Designing an antibody Fv against a Gordonia DUF1330 protein

Our target is a DUF1330 domain-containing protein from Gordonia sp., possibly just one domain of it: MELCCLIWATQGNAEGATEYEDEVLALLPDYGGEVVARAIGPGLDDMPHETQFLRLPDQQSLDAYLGDPRRLELNDQREELIERTIVYPVRVTGHR

Our starting antibody Fv, with its heavy and light chains each numbered sequentially, is: VH: EVQLVESGGGLVQPGGSLRLSCAASGFIFDDSAAHWVRQAPGKGLEWVAATSLEDGSTTYADSVKGRFTISADTSKNTAYLQMNSLRAEDTAVYYCARTWLASLPFFPYWGQGTLVTVSS VL: DIQMTQSPSSLSASVGDRVTITCRASQSISNSLAWYQQKPGKAPKLLIYSATLENSGVPSRFSGSRSGTDFTLTISSLQPEDFATYYCQQSYSPITFGQGTKVEIK

Modelled complex:
């Protein structure tokens, strides 16, 4: 399955949010997952700071990733750094 | 926009049969799944059946197994529920639901529901 | 089959209140849980899936969380349009729903 993740950092925390995302995305390979593409922008106006395209094998892998204790240990940092996340399934198509 | 439209509900006697249809329009992945979920009057939601459009596999709730058959015609973007040997306890609004992906069985898309009443 | 025990069965609250609704699974289901909102005469609407992931178009006041087999839907500031019945759903086979929580606004 392929997922699109839209991430908004809290005010003044774009760098910290990116560092948090670095940490949690590094866990994906343990679940057979990968980052297909990751776009990091300035987060101006109502635009997300990050847009990520992820790939995981199945629901069980996604659920295990979301419930990983190493992610759960970072919940306080996430709450401080991340204002909003929207995730939805997509189909990533070929090259530009 | 994704739209699901159920049809085929109505009044039927115990032991009778009905066939429900769910026509889908808009963008849906070809490896999604179609589900039926029912709700008896004043009651909660009860899952009934699923068919994967990826591999054609089917699953059924124990309460309907052997009496109901789910199927799909991908060329028409339509799922079906054949209901045989209907009982009074089958009286419910029947919702068609679709997943984004068969591998992610959560329901972002629902139809308006069609009422099935099983009564003498 | 996996039973989902939802509580409370009903509640009344005022606009602006923080509301929490809980589901407990009879066995481990990892993060395989969704929350739905249903208004009278309408189909359910997906709010949260995989325990914590917000569906597109859902107001940010809705959030989901998990602690072991206990799952919580939180409405941070209740609005008049949030009057509805809420259901949890686990996604292992066979799929099962909680019995629902009716939220009434005073």
């Amino acid at each position: 399955m392929e997922l699109c993740c839209l991430i908004w950092a809290t005010q003044g925390n774009a760098e910290g949010a990116t560092e948090y995302e670095d940490e949690v995305l590094a866990l994906l390979p343990d679940y057979g997952g990968e980052v297909v593409a990751r776009a990091i922008g300035p987060g101006l106006d109502d635009m997300p700071h990050e847009t990520q395209f992820l790939r995981l094998p199945d629901q069980q892998s996604l659920d295990a990733y979301l419930g990983d204790p190493r992610r759960l240990e970072l919940n306080d940092q996430r709450e401080e750094l991340i204002e909003r996340t929207i995730v939805y399934p997509v189909r990533v198509t070929g090259h530009r | 926009e994704v739209q699901l439209v159920e049809s085929g509900g109505g009044l039927v006697q115990p032991g009778g049969s009905l066939r429900l249809s769910c026509a889908a329009s808009g963008f849906i992945f070809d490896d999604s799944a179609a589900h039926w979920v029912r709700q008896a009057p004043g009651k909660g939601l009860e899952w009934v059946a699923a068919t994967s459009l990826e591999d054609g596999s089917t699953t059924y709730a124990d309460s309907v197994k052997g009496r109901f058959t789910i199927s799909a015609d991908t060329s028409k973007n339509t799922a079906y529920l054949q209901m045989n040997s209907l009982r009074a306890e089958d009286t419910a609004v029947y919702y068609c639901a679709r997943t984004w992906l068969a591998s992610l069985p959560f329901f972002p898309y629902w139809g308006q529901g069609t009422l099935v009443t099983v009564s003498s | 089959d996996i039973q989902m025990t939802q509580s409370p069965s009903s509640l009344s609250a005022s606009v602006g209140d923080r509301v929490t609704i809980t589901c407990r699974a009879s066995q481990s289901i990892s993060n395989s849980l969704a929350w739905y909102q249903q208004k009278p005469g309408k189909a359910p609407k997906l709010l949260i899936y995989s325990a914590t992931l917000e569906n597109s178009g859902v107001p940010s006041r809705f959030s989901g969380s998990r602690s072991g087999t206990d799952f919580t839907l939180t409405i941070s500031s209740l609005q008049p349009e949030d009057f509805a019945t809420y259901y949890c759903q686990q996604s292992y086979s066979p799929i099962t729903f909680g019995q629902g929580t009716k939220v009434e606004i005073k």

Every structure and binding outcome here is a computed prediction, and none is a measurement.

1. We begin in CDR-L3. Swapping in light S91→Y is predicted to leave the antibody a weaker binder of the target. Tyrosine puts a large aromatic ring where there was a small hydroxyl side chain, but neither the starting design nor the mutant settles into a trustworthy position on the target. We have no contacts to explain the drop, and we keep the serine.

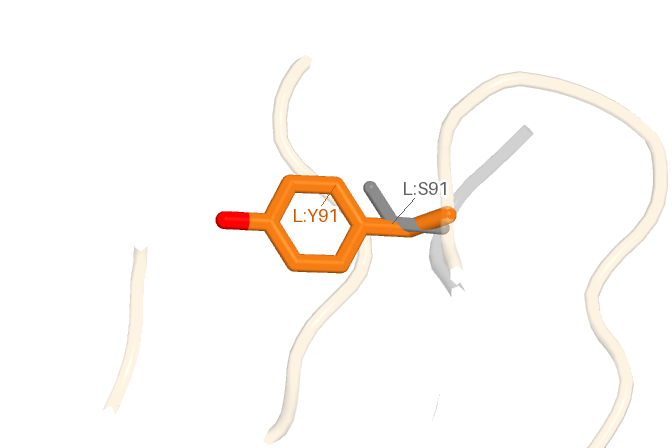
Light S91→Y, with the old side chain in gray and the new one in orange; target residues are blue in these close-ups, though none is near enough to appear here. The close-ups each come from a single predicted structure, whose polar contacts are dashed; some don't hold up in repeat predictions, and the text doesn't count them.

2. The mutant with light S32→R, in CDR-L1, is predicted to underperform the best design so far, which is still the starting one. Arginine offers length and a positive charge, but the model again cannot place the antibody reliably, with or without the substitution. The cause stays unknown, and light S32 remains.

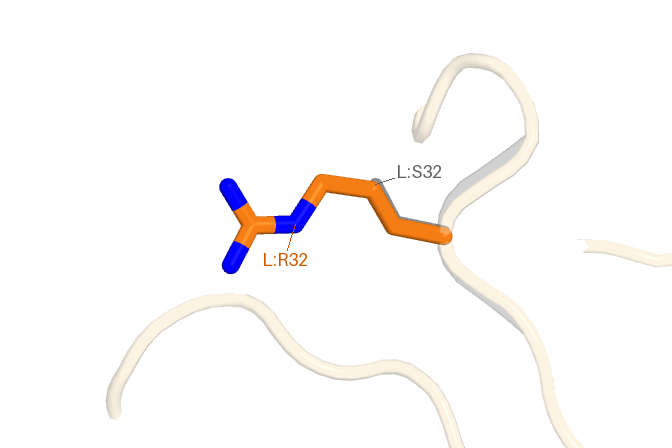
Light S32→R, with no target residue close enough to be shown.

3. Now consider light N55→L, in CDR-L2. Predicted binding is enhanced by it. With asparagine there was no dependable pose; with leucine we have one, and light L55 just grazes R84 and I86 on a strand of the target. A hydrophobic side chain may suit the neighborhood of that isoleucine better than a polar amide does, but such slight contact hardly explains the gain. We carry light L55 forward, and we now have an interface to reason from.

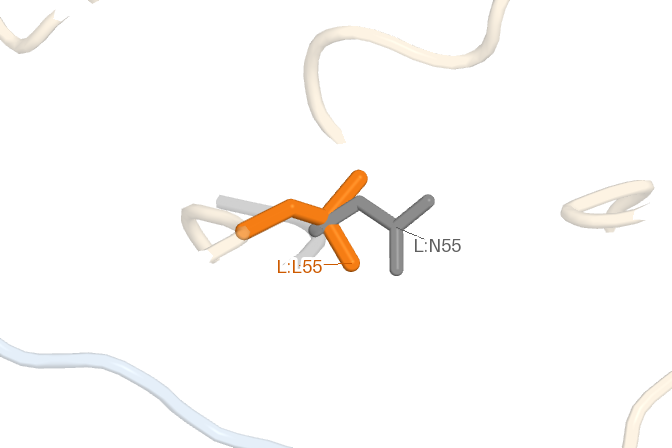
Light N55→L, with no target residue within drawing distance.

4. We cross to CDR-H3, where swapping in heavy L101→F is expected to weaken binding. The leucine rests against the target's P89, at the end of a strand, and with phenylalanine the pose becomes uncertain. Aromatic rings often sit well on proline, so the problem may be one of fit, with too little room here for a broad, rigid ring. We stay with leucine.

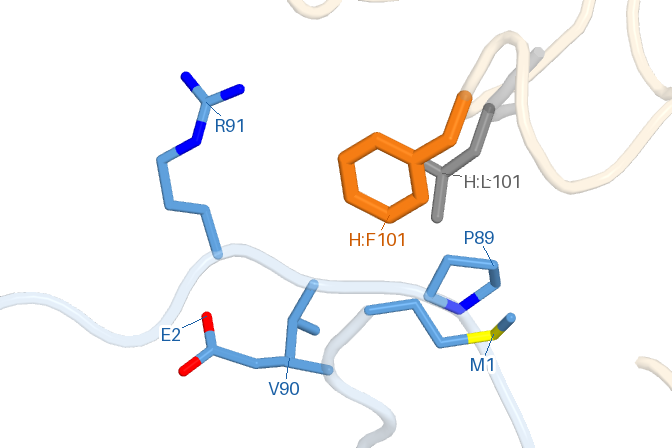
Heavy L101→F, shown with target residues M1, E2, P89, V90 and R91.

5. Light S32→R comes up again, this time alongside light L55, and the mutant is predicted to fall far short of the best design so far. Now we can see what the serine does. It hydrogen-bonds to Q59 and D63 on a target helix, with a backbone hydrogen bond to D63 as well. You might expect arginine to pair with that aspartate, yet the mutant has no reliable pose. The likely reading is that this position lies too close to the helix for so long a side chain. The serine stays.

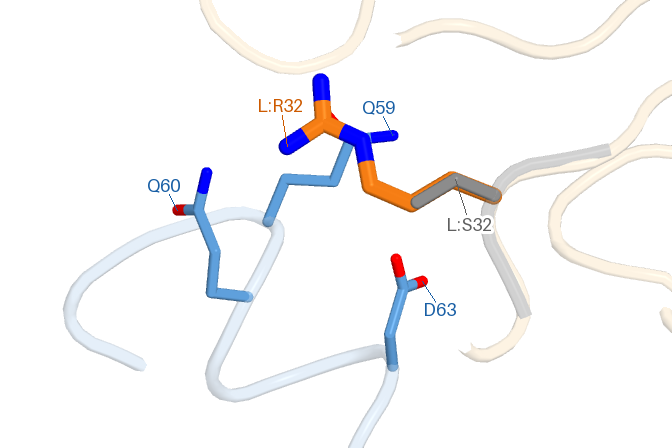
Light S32→R, superimposed on the earlier design's pose, with target residues Q59, Q60 and D63.

6. Next we examine heavy F29→L, in CDR-H1. Modelled binding is greatly diminished by it. The phenylalanine lies across the target's P89, V90 and R91, where the strand runs out into a loop, and with leucine the model loses its hold on the complex. Leucine is still hydrophobic, so that property alone seems insufficient. This patch probably needs the breadth and flat face of the ring, and we keep it.

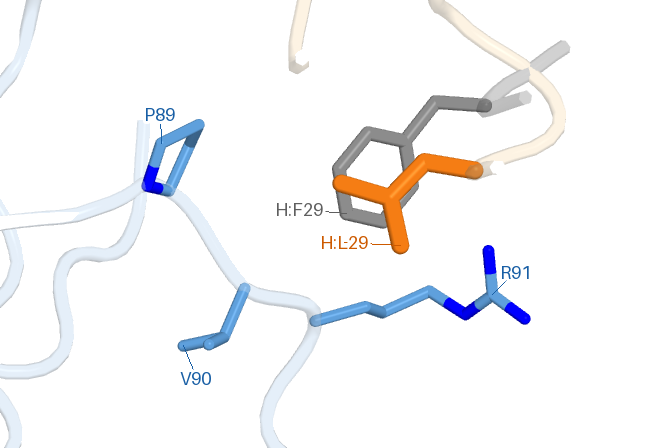
Heavy F29→L, shown with target residues P89, V90 and R91.

7. Back in CDR-H3, swapping in heavy L104→V is predicted to leave a far weaker binder. The leucine presses against Q59 on the target helix, whereas the valine mutant cannot be placed with any assurance. Valine is a carbon shorter and branches right next to the backbone, so it may fail to reach the helix, or it may change the shape of the loop. We retain heavy L104.

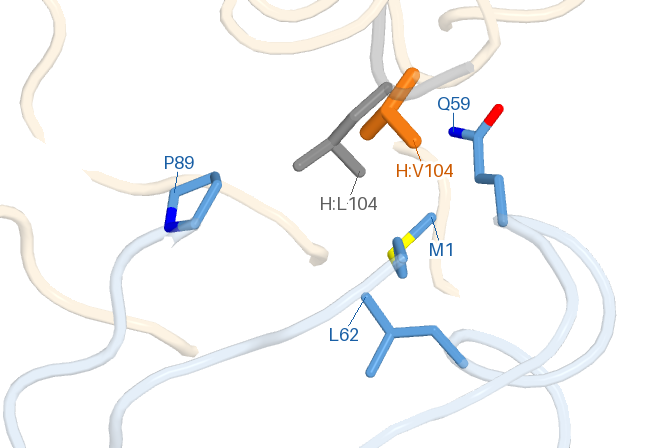
Heavy L104→V, superimposed on the earlier design's pose, with target residues M1, Q59, L62 and P89.

8. The mutant with heavy D30→G, in CDR-H1, is computed to bind much less well than the best design so far. The aspartate forms a salt bridge with the target's R91, and without it no convincing pose emerges. Glycine removes the negative charge and also loosens the backbone right beside heavy F29. Either could contribute, and this mutant cannot separate them. We keep the aspartate.

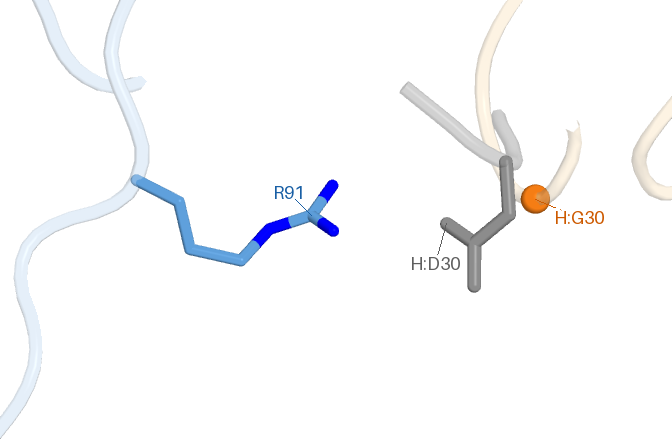
Heavy D30→G, superimposed on the earlier design's pose, with target residue R91.

9. Here we look at heavy F29→P. Predicted binding falls sharply. Once more the phenylalanine's cover over the target's P89, V90 and R91 gives way to an uncertain pose. Proline constrains the backbone, but leucine did poorly without that constraint, so the simplest shared explanation is the missing aromatic ring. Heavy F29 remains.

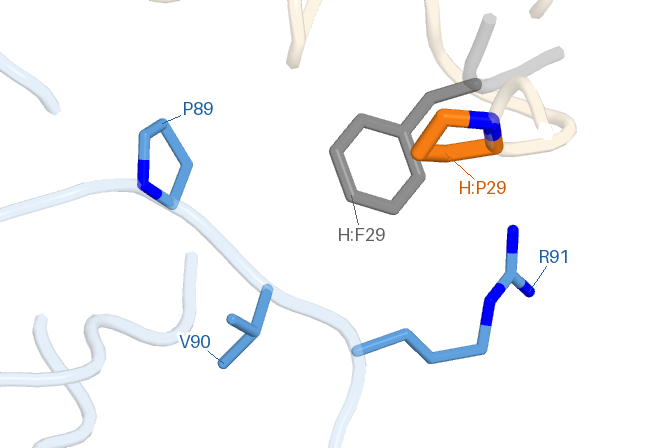
Heavy F29→P, shown with target residues P89, V90 and R91.

10. We move to the framework just before CDR-L2. Swapping in light Y49→W is predicted to make the antibody a stronger binder. The tyrosine hydrogen-bonds to the backbone of the target's V87. Tryptophan, which has a donor in its ring nitrogen, keeps that bond and also nestles against V87, Y88 and P89 on the strand and L62 on the helix. Elsewhere, heavy L104 gains contact with the target's M1 and heavy F106 with Q59, while heavy L101 comes away from P89. The gain plausibly comes from burying more nonpolar surface without giving up the polar anchor. We carry light W49 forward.

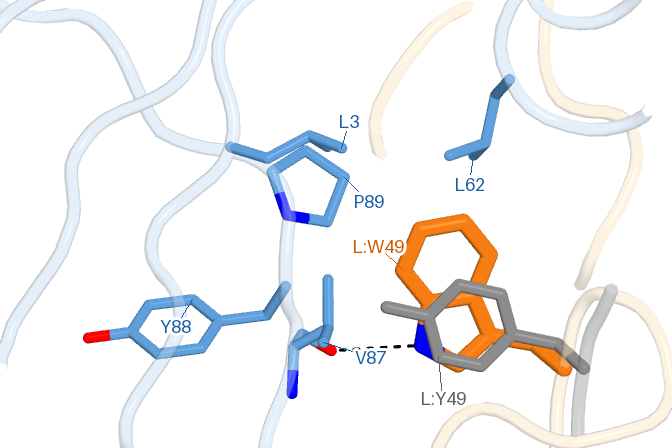
Light Y49→W, shown with target residues L3, L62, V87, Y88 and P89.

11. The mutant with light N31→F, in CDR-L1, is expected to outbind the best design so far. The asparagine leans only on the target's D63, but phenylalanine extends along the helix to cover L66 and G67 as well. Its neighbor, light S30, also comes to rest against D63. Glycine has no side chain, so it leaves an open spot on a helix, and with a leucine next door that is probably a good seat for a flat ring. Light F31 joins the design.

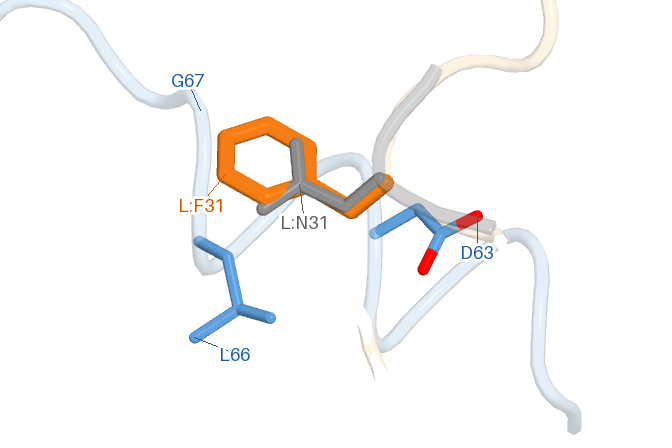
Light N31→F, shown with target residues D63, L66 and G67.

12. Now take light S50→N, in CDR-L2. Computed binding is enhanced by it. The serine only skims the target's L62, D63 and L66. Asparagine reaches a little farther, and its amide, which can both donate and accept, hydrogen-bonds to Q59 and D63. The neighbors adjust: light S30 trades simple contact with D63 for a hydrogen bond, light S32 gives up its own bond to D63, and heavy F106 eases away from Q59. On balance, the rearranged polar network seems to suit the helix better, and we adopt light N50.

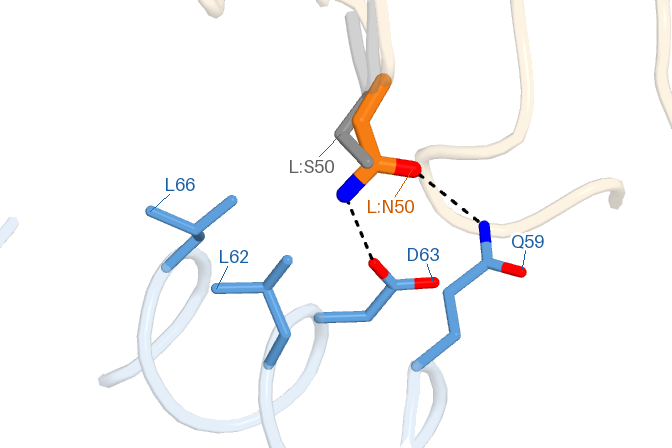
Light S50→N, shown with target residues Q59, L62, D63 and L66.

13. Returning to CDR-L1, swapping in light S32→T is predicted to leave a weaker binder. The serine still hydrogen-bonds to the target's Q59, whereas threonine merely brushes Q59 and D63. Heavy F106 regains contact with Q59 and light S30 settles against D63, but that evidently does not compensate. Threonine keeps the hydroxyl, so its extra methyl may be what spoils the geometry. Together with the arginine results, this suggests a position with little room to spare, and we keep serine.

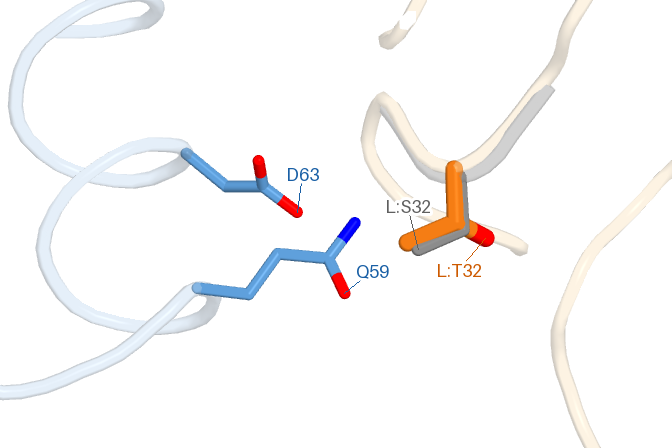
Light S32→T, shown with target residues Q59 and D63.

14. The mutant with light N50→R is predicted to trail the best design so far by a wide margin. In place of asparagine's hydrogen bonds to the target's Q59 and D63, arginine makes a salt bridge with D63 and both bonds to and lies against Q59. Heavy L104 also picks up the target's P89. That all sounds attractive, and the only contact lost elsewhere is the hydrogen bond from light S32 to Q59, so the contacts do not fully explain a drop this large. Perhaps serine is too short here and arginine so long that it crowds its neighbors. We stay with asparagine.

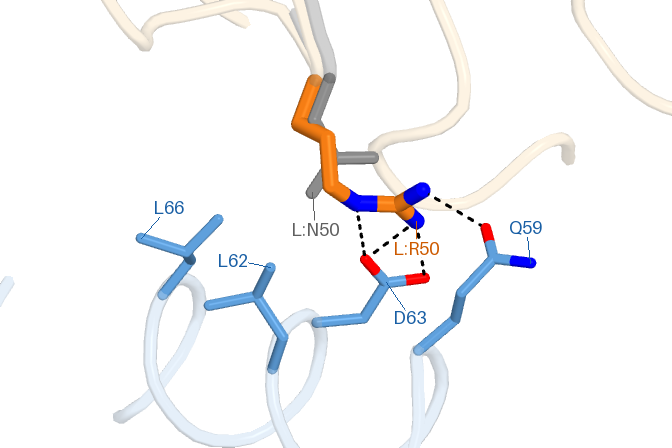
Light N50→R, shown with target residues Q59, L62, D63 and L66.

15. Here we examine heavy F106→L, in CDR-H3. Predicted binding is strongly diminished by it. The phenylalanine has only glancing contact with the target's Q59, and the leucine makes no lasting contact with the target at all. Light W49 sits more firmly on the target's L62, but heavy L104 loses M1. So little direct contact cannot account for the result, and I would infer that the ring helps hold CDR-H3 in shape. We keep heavy F106.

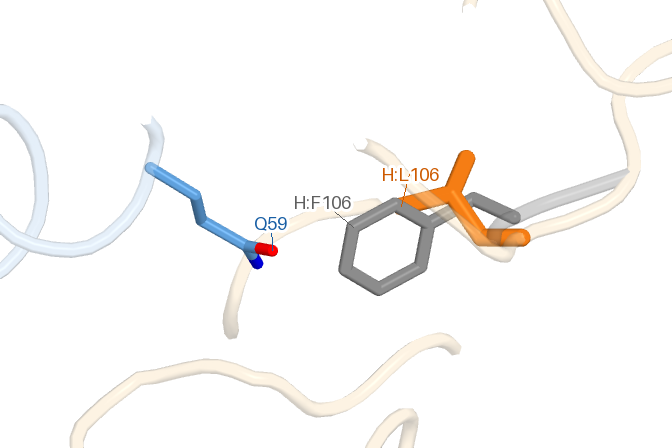
Heavy F106→L, shown with target residue Q59.

16. In CDR-L1, swapping in light S30→G is expected to weaken binding. The serine hydrogen-bonds to the target's D63, while glycine, with no hydroxyl to offer, only grazes it. Losing that bond is the likeliest cause, perhaps along with a more flexible loop. Light S30 stays.

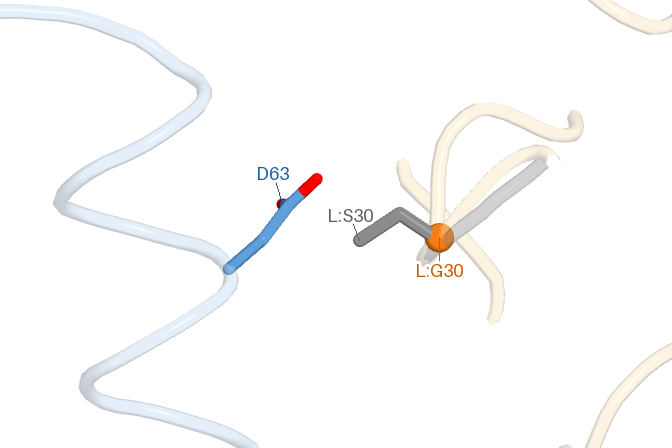
Light S30→G, shown with target residue D63.

The best design overall is the twelfth mutant, which carries light N55→L, Y49→W, N31→F and S50→N with an unchanged heavy chain. It is predicted to bind far better than the starting design, and its interface is modelled with confidence. Its sequence is: VH: EVQLVESGGGLVQPGGSLRLSCAASGFIFDDSAAHWVRQAPGKGLEWVAATSLEDGSTTYADSVKGRFTISADTSKNTAYLQMNSLRAEDTAVYYCARTWLASLPFFPYWGQGTLVTVSS VL: DIQMTQSPSSLSASVGDRVTITCRASQSISFSLAWYQQKPGKAPKLLIWNATLELSGVPSRFSGSRSGTDFTLTISSLQPEDFATYYCQQSYSPITFGQGTKVEIK

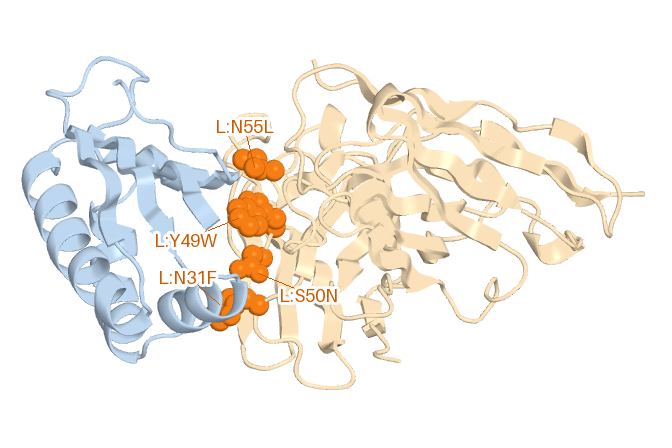
The whole final complex, with the target in pale blue, the antibody in pale orange and the side chains that differ from the start as orange spheres.

So what does this target want from a binder? On its helix, the predictions favor compact polar side chains facing Q59 and D63: serine at light 30 and 32, and asparagine at light 50. Around them, they favor an aromatic ring at light 31 over the target's L66 and G67, and a leucine at heavy 104 reaching the target's Q59 and M1.

Along the target's strand from R84 to P89, they favor nonpolar cover combined with backbone hydrogen bonds. Tryptophan at light 49 supplies both, and leucine is preferred to asparagine at light 55. In the final model, light E54 forms a salt bridge with the target's R84 and pairs backbone to backbone with V87, while light L55 and V58 make backbone hydrogen bonds with R84. Light L53, S56 and S60 rest on the target's V87, I86 and R84, respectively. Where the strand becomes a loop, heavy F29 covers the target's P89 to R91, heavy W100 sits on P89, and heavy D30 and D31 pair with R91. Of those, only heavy F29 and D30 were varied, and the predictions favor keeping the ring and the acid.

They argue against arginine at light 32 or 50, however inviting the target's D63 looks, and against even threonine at light 32. They also disfavor glycine in place of a polar contact, more bulk at heavy 101, and trimming heavy F29, L104 or F106. What they reward is broader aromatic contact where there is room for it, with the short polar side chains at the helix kept within bonding reach.